The target was a bacterial protein of the glutaredoxin family, whose members typically carry out thiol-disulfide exchange. Its binding site spanned helices and loops, combining a hydrophobic patch, charged edges and a stretch around a cysteine.

Target sequence: MTMADEVFLYALSTCPWCRKAKQWFADNQVPFDYVDIDQLKGAEQDAAAEKAYELSGARRFPVAVINGEVVAGYNPSRYLELLKSGGW

The starting design was an 87-residue minibinder: SSIKERMGDVTARKLEKDPKAIDIVVDAFKEHAPDLGISPTLVDFVKDALKQESPEDVGEMIMNFGKLAEGEKGRRFADDLIERLQN

Computed backbone of the complex, before any changes:
Amino acid sequence: MTMADEVFLYALSTCPWCRKAKQWFADNQVPFDYVDIDQLKGAEQDAAAEKAYELSGARRFPVAVINGEVVAGYNPSRYLELLKSGGW
Amino acid sequence: SSIKERMGDVTARKLEKDPKAIDIVVDAFKEHAPDLGISPTLVDFVKDALKQESPEDVGEMIMNFGKLAEGEKGRRFADDLIERLQN
């Protein structure tokens, strides 16, 4: 049985907390994907921002989707709770 | 560039002494947002983030937006914001 996690971040490249979240997953050897919304253009940028808001209900970055569960903001304790790998 | 880093530092120092200056920062950001590649929808998210962050983090975000901009657009944003904050 694999313990693979599914982790996706809606982020801003300019946001310190977004960089902290990316670093946290890297430091804990958790593979993740992300989109830096501020590096998208036009309607694509708008759509990604709207999606992040729809998921979290907040204008707060980063928005992490971990195994189908949404975490708004930098929250390592909540990340650990949601990771199948046990966060360790 | 150094001017974008100076903008960040000036912003953080001003906000430490005068938190109400955040309105100046937000207004300048909104005015320059098209040049920074930030669409109207995302502007509202960035404005909310700027108002919630510490002076140091606001300065870092502002510096980073200046660095994100292409050509002379980042310098123009930096020049304008620094000028507004020094008055």

On the target, Leu12, Ile37, Ala49, Tyr53 and Phe61 supplied nonpolar surface, while Asp38, Asp46, Glu50, Arg19 and Arg59 supplied charge. The binder approached with its third helix and neighboring loops, and laid its fourth helix across the target's Thr14 and Pro16.

All structures and binding outcomes here were predicted by a model, and none was measured experimentally. Each variant was compared with the template, meaning the best design so far, initially the starting design.

The first variant, I38R with F65D, was predicted to weaken binding greatly. In the template, the binder's loop residue Ile38 rested against the target's Asp38, and Phe65 in helix 4 covered the target's Thr14. The model could not place the variant reliably, perhaps because two nonpolar side chains had become charges, which are costly to bury.

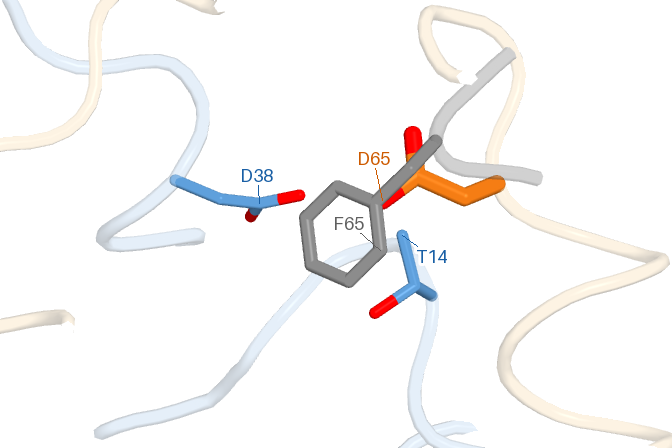
F65D near the target's Thr14 and Asp38, with the old side chain gray, the new one orange and target residues blue. In every panel, a dashed line is a polar contact in that particular model; the text goes by what most predictions agree on, which may be fewer bonds.

Combining G37Y and E60W made the design far less likely to bind, by the model. The binder's Gly37 had made a backbone hydrogen bond to the target's Gln45, while Glu60 had touched target Pro16 and formed a salt bridge with Arg19. No dependable pose emerged. Tyrosine may have strained the loop, and tryptophan could not replace the charge.

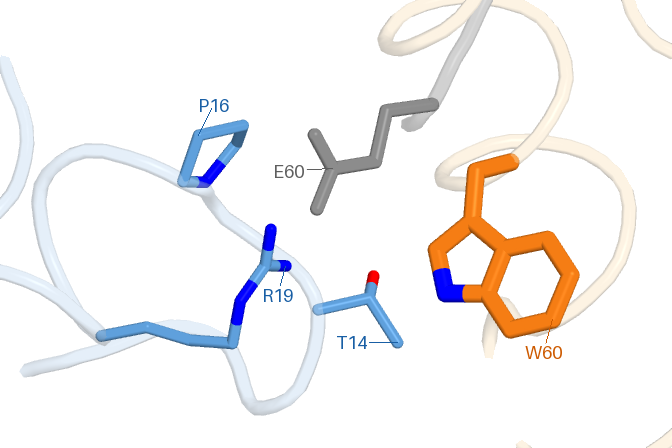
E60W with the target's Thr14, Pro16 and Arg19.

L42A with M61F also weakened predicted binding sharply. The binder's Leu42, in helix 3, had nestled among the target's Leu12, Ile37, Asp38, Gln45 and Phe61, and binder Met61 had lain against target Pro16. Alanine may have left a hollow, or phenylalanine crowded the proline, but the modelled complex was too uncertain to tell.

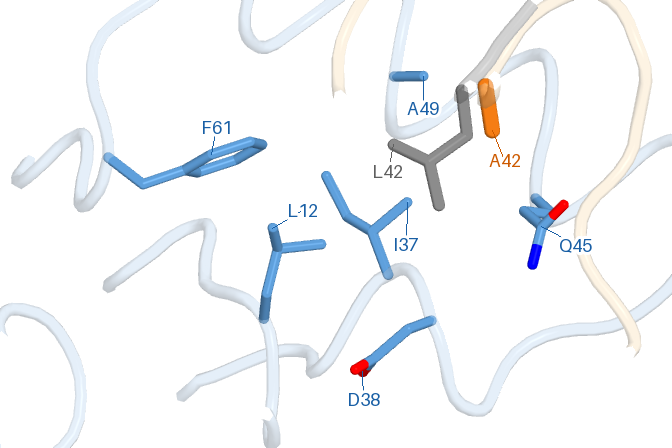
L42A among the target's Leu12, Ile37, Asp38, Gln45, Ala49 and Phe61.

The pair L42M and F45A was predicted to weaken binding. The binder's Met42 lost leucine's contacts with target Asp38 and Phe61. Its Ala45 still touched target Tyr53 and Phe61 and added a backbone hydrogen bond to Tyr53, but gave up Ala49 and Arg59. Thinner packing along helix 3 was a plausible cause.

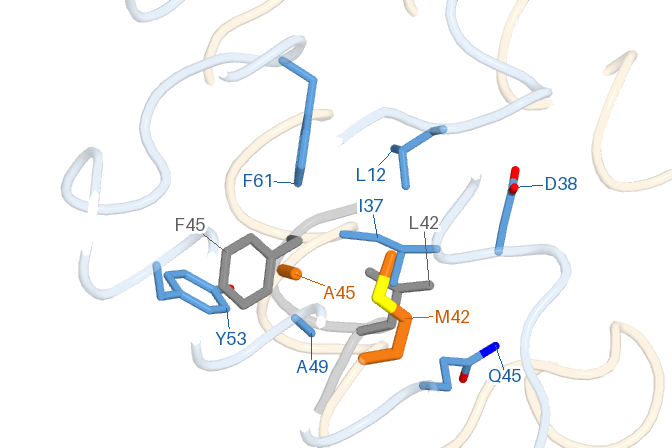
L42M and F45A with the target's Leu12, Ile37, Asp38, Gln45, Ala49, Tyr53 and Phe61.

With F45V and E60M, the model judged binding less likely. Valine reached only the target's Phe61, where phenylalanine had also met Ala49, Tyr53 and Arg59. Methionine stayed on target Pro16 but lost the salt bridge to Arg19. New contacts elsewhere, including a hydrogen bond from binder Asp57 to target Trp17, apparently did not compensate.

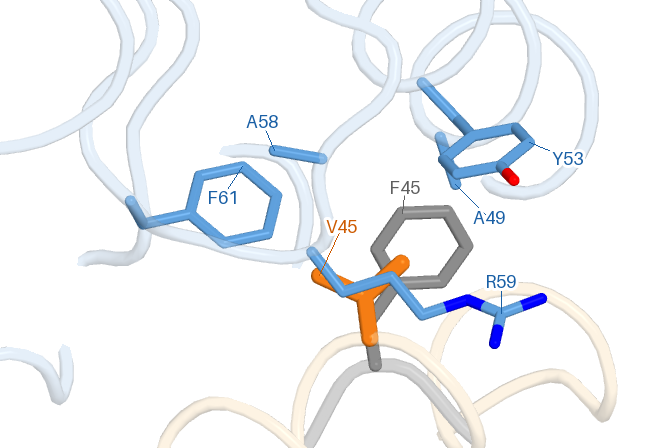
F45V facing the target's Ala49, Tyr53, Arg59 and Phe61.

S39E and F45W left predicted binding about the same. Tryptophan spread further over the target, reaching Ala52, Ala58, Arg60 and Val63 while leaving Ala49. In the binder's loop, Glu39 kept the backbone hydrogen bond to target Gln45, but lost serine's side-chain bonds and put a negative charge beside target Asp46. A gain and a cost may have cancelled.

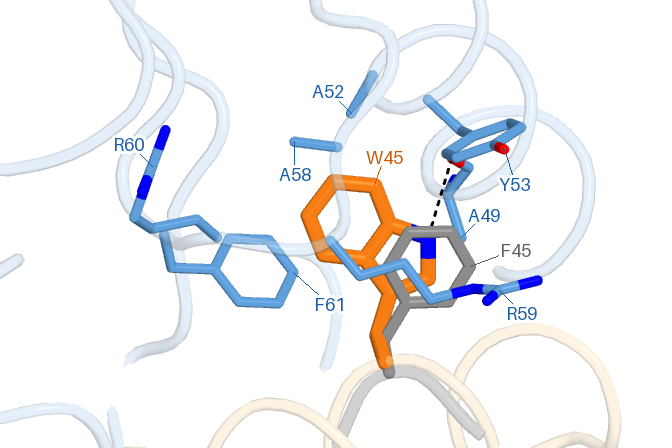
F45W with the target's Ala49, Ala52, Tyr53 and Ala58 through Phe61.

For G37K with S39T, the prediction was much weaker binding. The binder's Gly37 and Ser39 had both hydrogen bonded to target Gln45, and the serine also to Asp46. The variant had no trustworthy pose. Glycine permits backbone angles that other residues resist, and threonine branches close to the backbone, so either mutation could have distorted this loop.

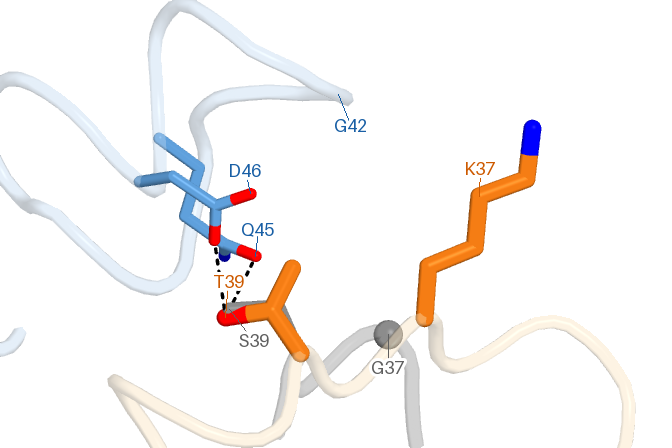
S39T and G37K beside the target's Gly42, Gln45 and Asp46.

A variant carrying S39D and L68Q was about as likely to bind as the template, by the model. In helix 4, Gln68 exchanged leucine's packing against target Asp38 for hydrogen bonds to the target's Ser13, Asp38 and Gln39. The binder's Asp39 retained the backbone bond to target Gln45 but sat near the like-charged Asp46, possibly offsetting any benefit.

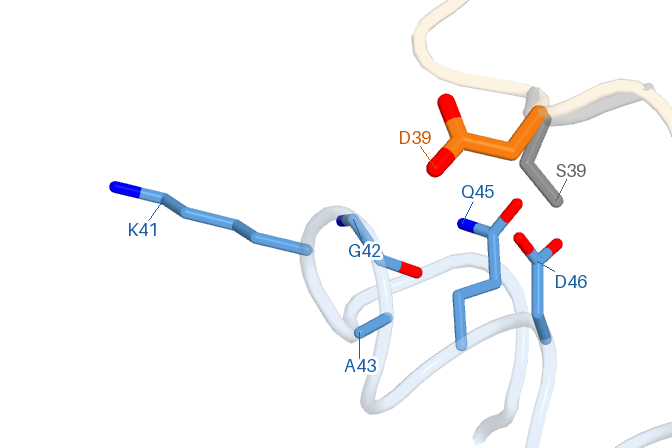
S39D near the target's Gly42, Gln45 and Asp46.

D57R with F65L made no appreciable difference to predicted binding. The binder's Arg57 touched target Trp17 instead of Pro16 and came close to the positive Lys20. Its Leu65 covered target Thr14 as phenylalanine had, suggesting that an aromatic ring was dispensable there. Binder Ile38 also slipped away from target Asp38.

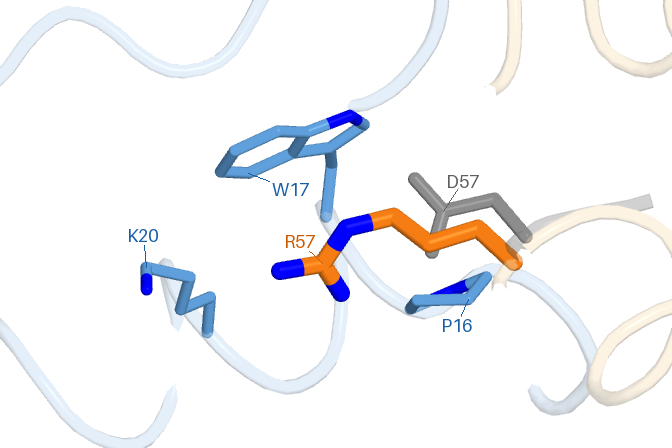
D57R with the target's Pro16, Trp17 and Lys20.

Together, D48N and E53K were predicted to weaken binding severely. The binder's Asp48, in helix 3, had formed a salt bridge with target Arg59, and its loop residue Glu53 had hydrogen bonded to target Trp17. The model found no convincing arrangement, possibly because removing two acids and adding a lysine suited this arginine-bearing surface poorly.

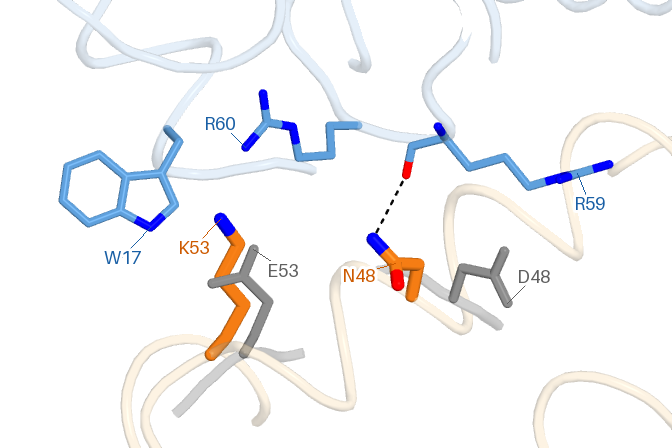
D48N and E53K with the target's Trp17, Arg59 and Arg60.

T41I and F45I were predicted to strengthen binding, and this variant became the template. The binder's Ile41 traded threonine's hydrogen bond to target Asp46 for packing against Asp46 and Glu50. Its Ile45 let go of target Tyr53 but held Ala49, Arg59 and Phe61. Elsewhere, binder Asp57 gained a hydrogen bond to target Trp17, and binder Leu42 lost touch with target Phe61. The isoleucines, a turn apart, may have seated helix 3 better, though neither could be credited alone.

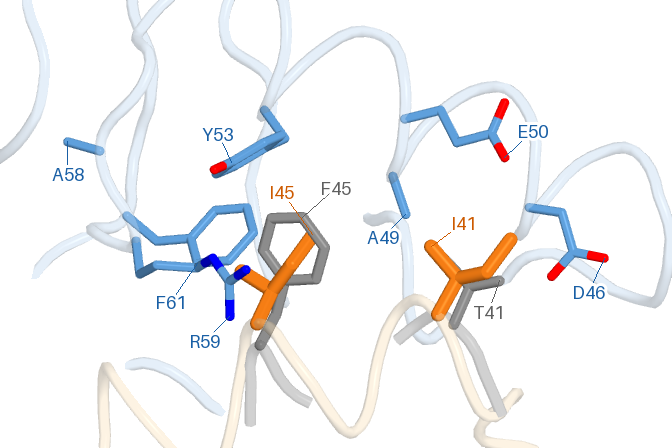
F45I and T41I facing the target's Asp46, Ala49, Glu50, Tyr53, Arg59 and Phe61.

On this template, I45Y with D48R was far less likely to bind, by the model. Arginine replaced the binder aspartate that paired with target Arg59, probably turning attraction into repulsion, while tyrosine put a larger, more polar group where isoleucine had met target Ala49 and Phe61. The variant's own contacts could not be assigned reliably.

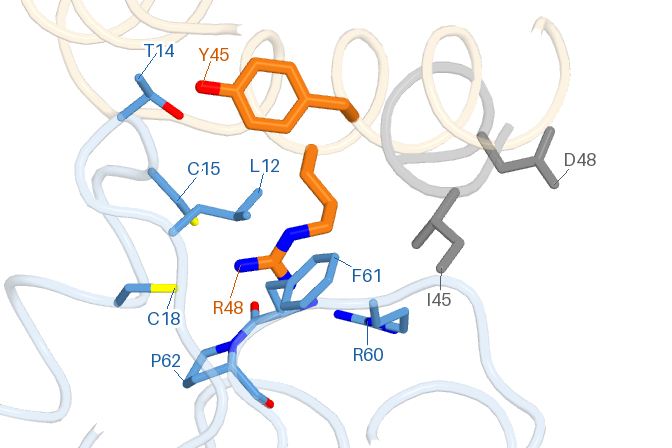
I45Y and D48R laid onto the template's pose, with target residues including Leu12, Thr14, Cys15, Arg60 and Phe61.

Predicted binding held roughly steady with S39N and E53A. The binder's Asn39 preserved hydrogen bonds to target Gln45 and Asp46 and added one to the backbone of Gly42. Its Ala53 leaned on target Trp17 without glutamate's hydrogen bond, which suggested that this bond was not essential.

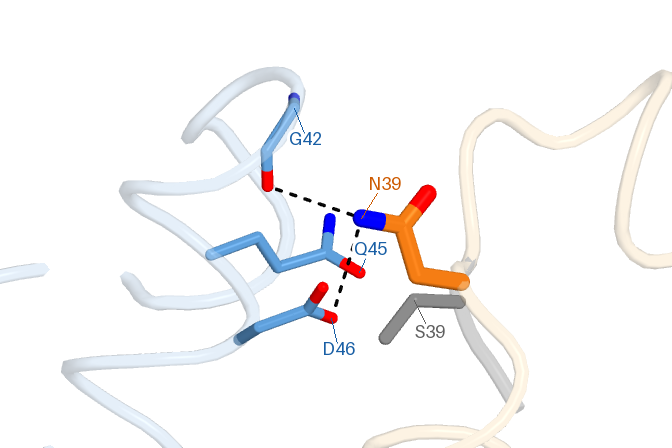
S39N beside the target's Gly42, Gln45 and Asp46.

E53G with E60A lowered the modelled likelihood of binding. The binder's Gly53 only grazed target Trp17, its Ala60 scarcely reached target Pro16, and its Asp57 lost the hydrogen bond to Trp17. Trimming both glutamates probably left too little contact with this end of the site.

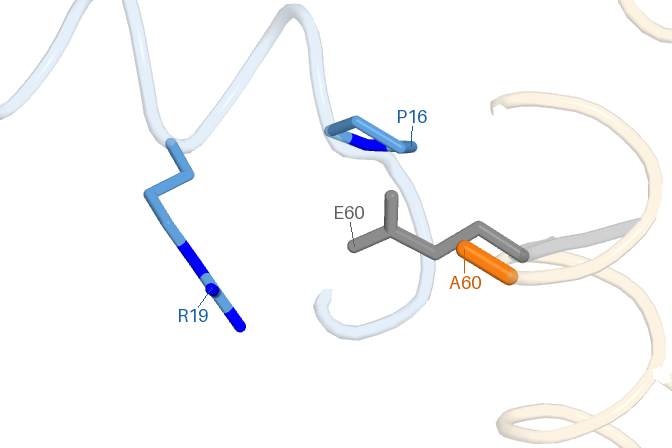
E60A near the target's Pro16 and Arg19.

Two mutations in helix 4, M61Q and N64T, were predicted to weaken binding. Glutamine kept methionine's contacts with target Cys15 and Pro16 and added Thr14. Threonine still touched Thr14 but lost asparagine's hydrogen bond to its backbone, and binder Leu68 parted from target Asp38. The missing bond, or a polar amide in place of methionine, could have been responsible.

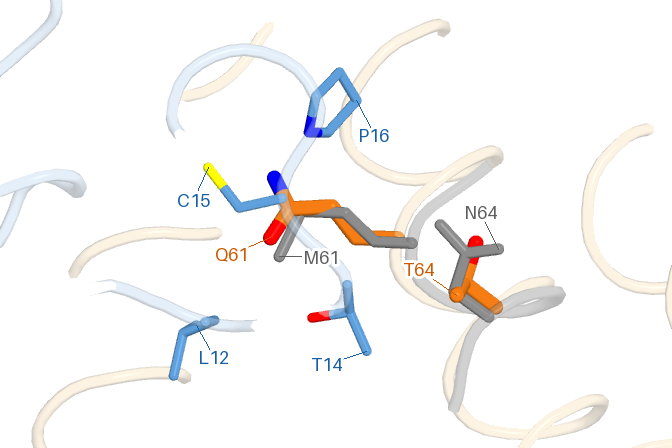
M61Q and N64T with the target's Leu12, Thr14, Cys15 and Pro16.

I62M with G71P made binding more likely, by the model, and both were carried forward. Neither position, in helices 4 and 5 respectively, had a stable contact with the target before or after. Binder Leu68 gained packing against target Gln39, but the contacts explained little else. A small adjustment of the binder's own fold was one possibility.

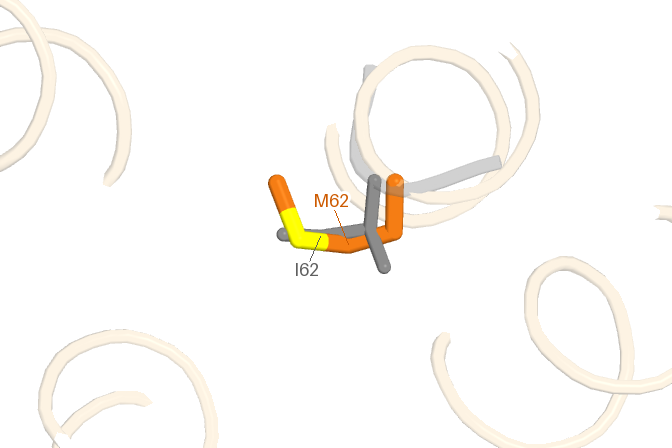
I62M, with no target residue close enough to be drawn.

K20E and E53L produced essentially no change in predicted binding. Binder position 20, in helix 2, made no lasting target contact with either charge. The binder's Leu53 merely brushed target Trp17, again suggesting that glutamate's hydrogen bond there was expendable.

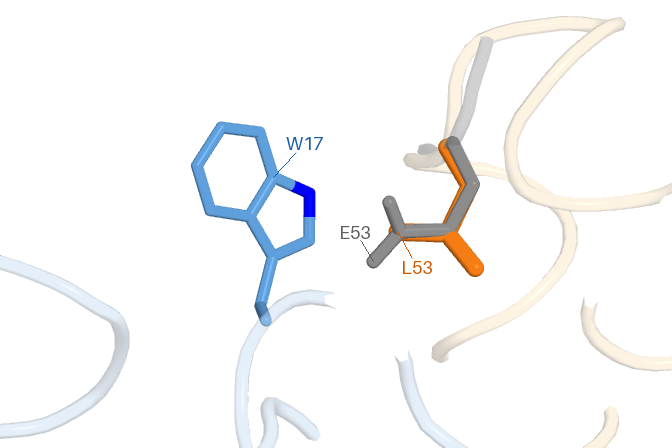
E53L beside the target's Trp17.

The combination of V43A and D57N was predicted to strengthen binding and became the template. Binder position 43, in helix 3, did not engage the target steadily in either form. The binder's Asn57 remained against target Pro16 but lost aspartate's hydrogen bond to Trp17. These contacts did not account for the improvement.

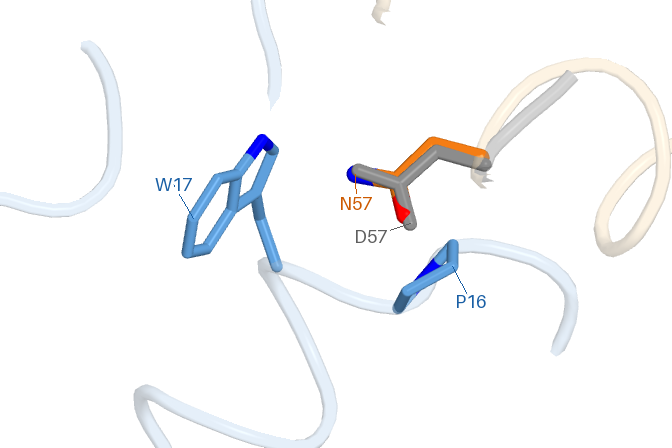
D57N with the target's Pro16 and Trp17.

With I41K and I45M, the design was less likely to bind, by the model. The binder's Lys41 kept touching target Asp46 and replaced packing on Glu50 with a salt bridge, while its Met45 added target Tyr53 to isoleucine's partners. However, binder Asp44 lost a backbone hydrogen bond to target Arg59. The flexible side chains may have held helix 3 less firmly despite their new contacts.

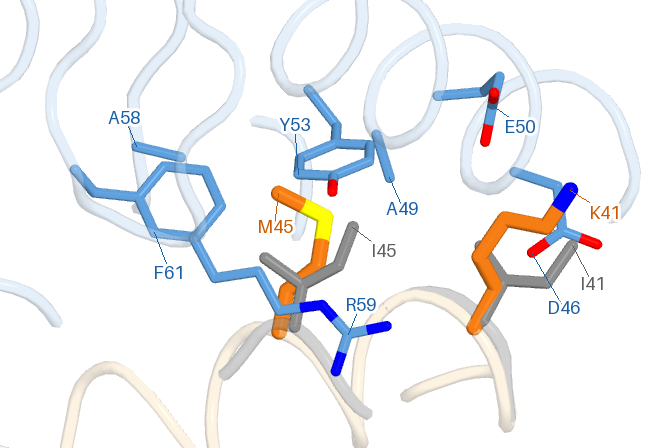
I45M and I41K facing the target's Asp46, Ala49, Glu50, Tyr53, Arg59 and Phe61.

The best design overall carried T41I, V43A, F45I, D57N, I62M and G71P. By the model, it was far more likely to bind than the starting design, and its interface was predicted with confidence.

Final sequence: SSIKERMGDVTARKLEKDPKAIDIVVDAFKEHAPDLGISPILADIVKDALKQESPENVGEMMMNFGKLAEPEKGRRFADDLIERLQN

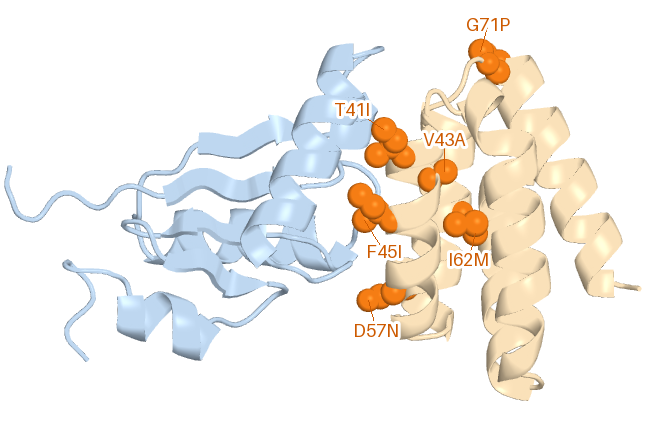
The whole final complex, with the target pale blue, the binder pale orange and side chains that differ from the start as orange spheres.

Because mutations came in pairs, the preferences at single positions remained inferences. Along binder helix 3, the predictions favored a nonpolar ridge: Ile41 against target Asp46 and Glu50, Leu42 against target Leu12 and Ile37, and Ile45 against target Ala49, Arg59 and Phe61. Tryptophan at binder position 45 was tolerated, whereas variants with alanine, valine, methionine or tyrosine fared worse. Before the ridge, the favored loop had Gly37, Ile38 and a polar residue such as serine or asparagine at 39, facing the target's Asp38, Gln45 and Asp46.

The predictions also favored acids at binder positions 48 and 60, opposite target Arg59 and Arg19, since every variant that replaced either lost ground. Over the target's Thr14 to Pro16, they favored the binder's Met61, a hydrogen-bonding Asn64 and a nonpolar residue at 65. Binder positions 53, 57 and 68 were more forgiving, and residues outside the interface mattered too. The changes to avoid, by the model, were shrinking the binder's Leu42, replacing its Gly37, putting charges at its positions 38 and 65, and facing the target's Arg59 with another positive charge.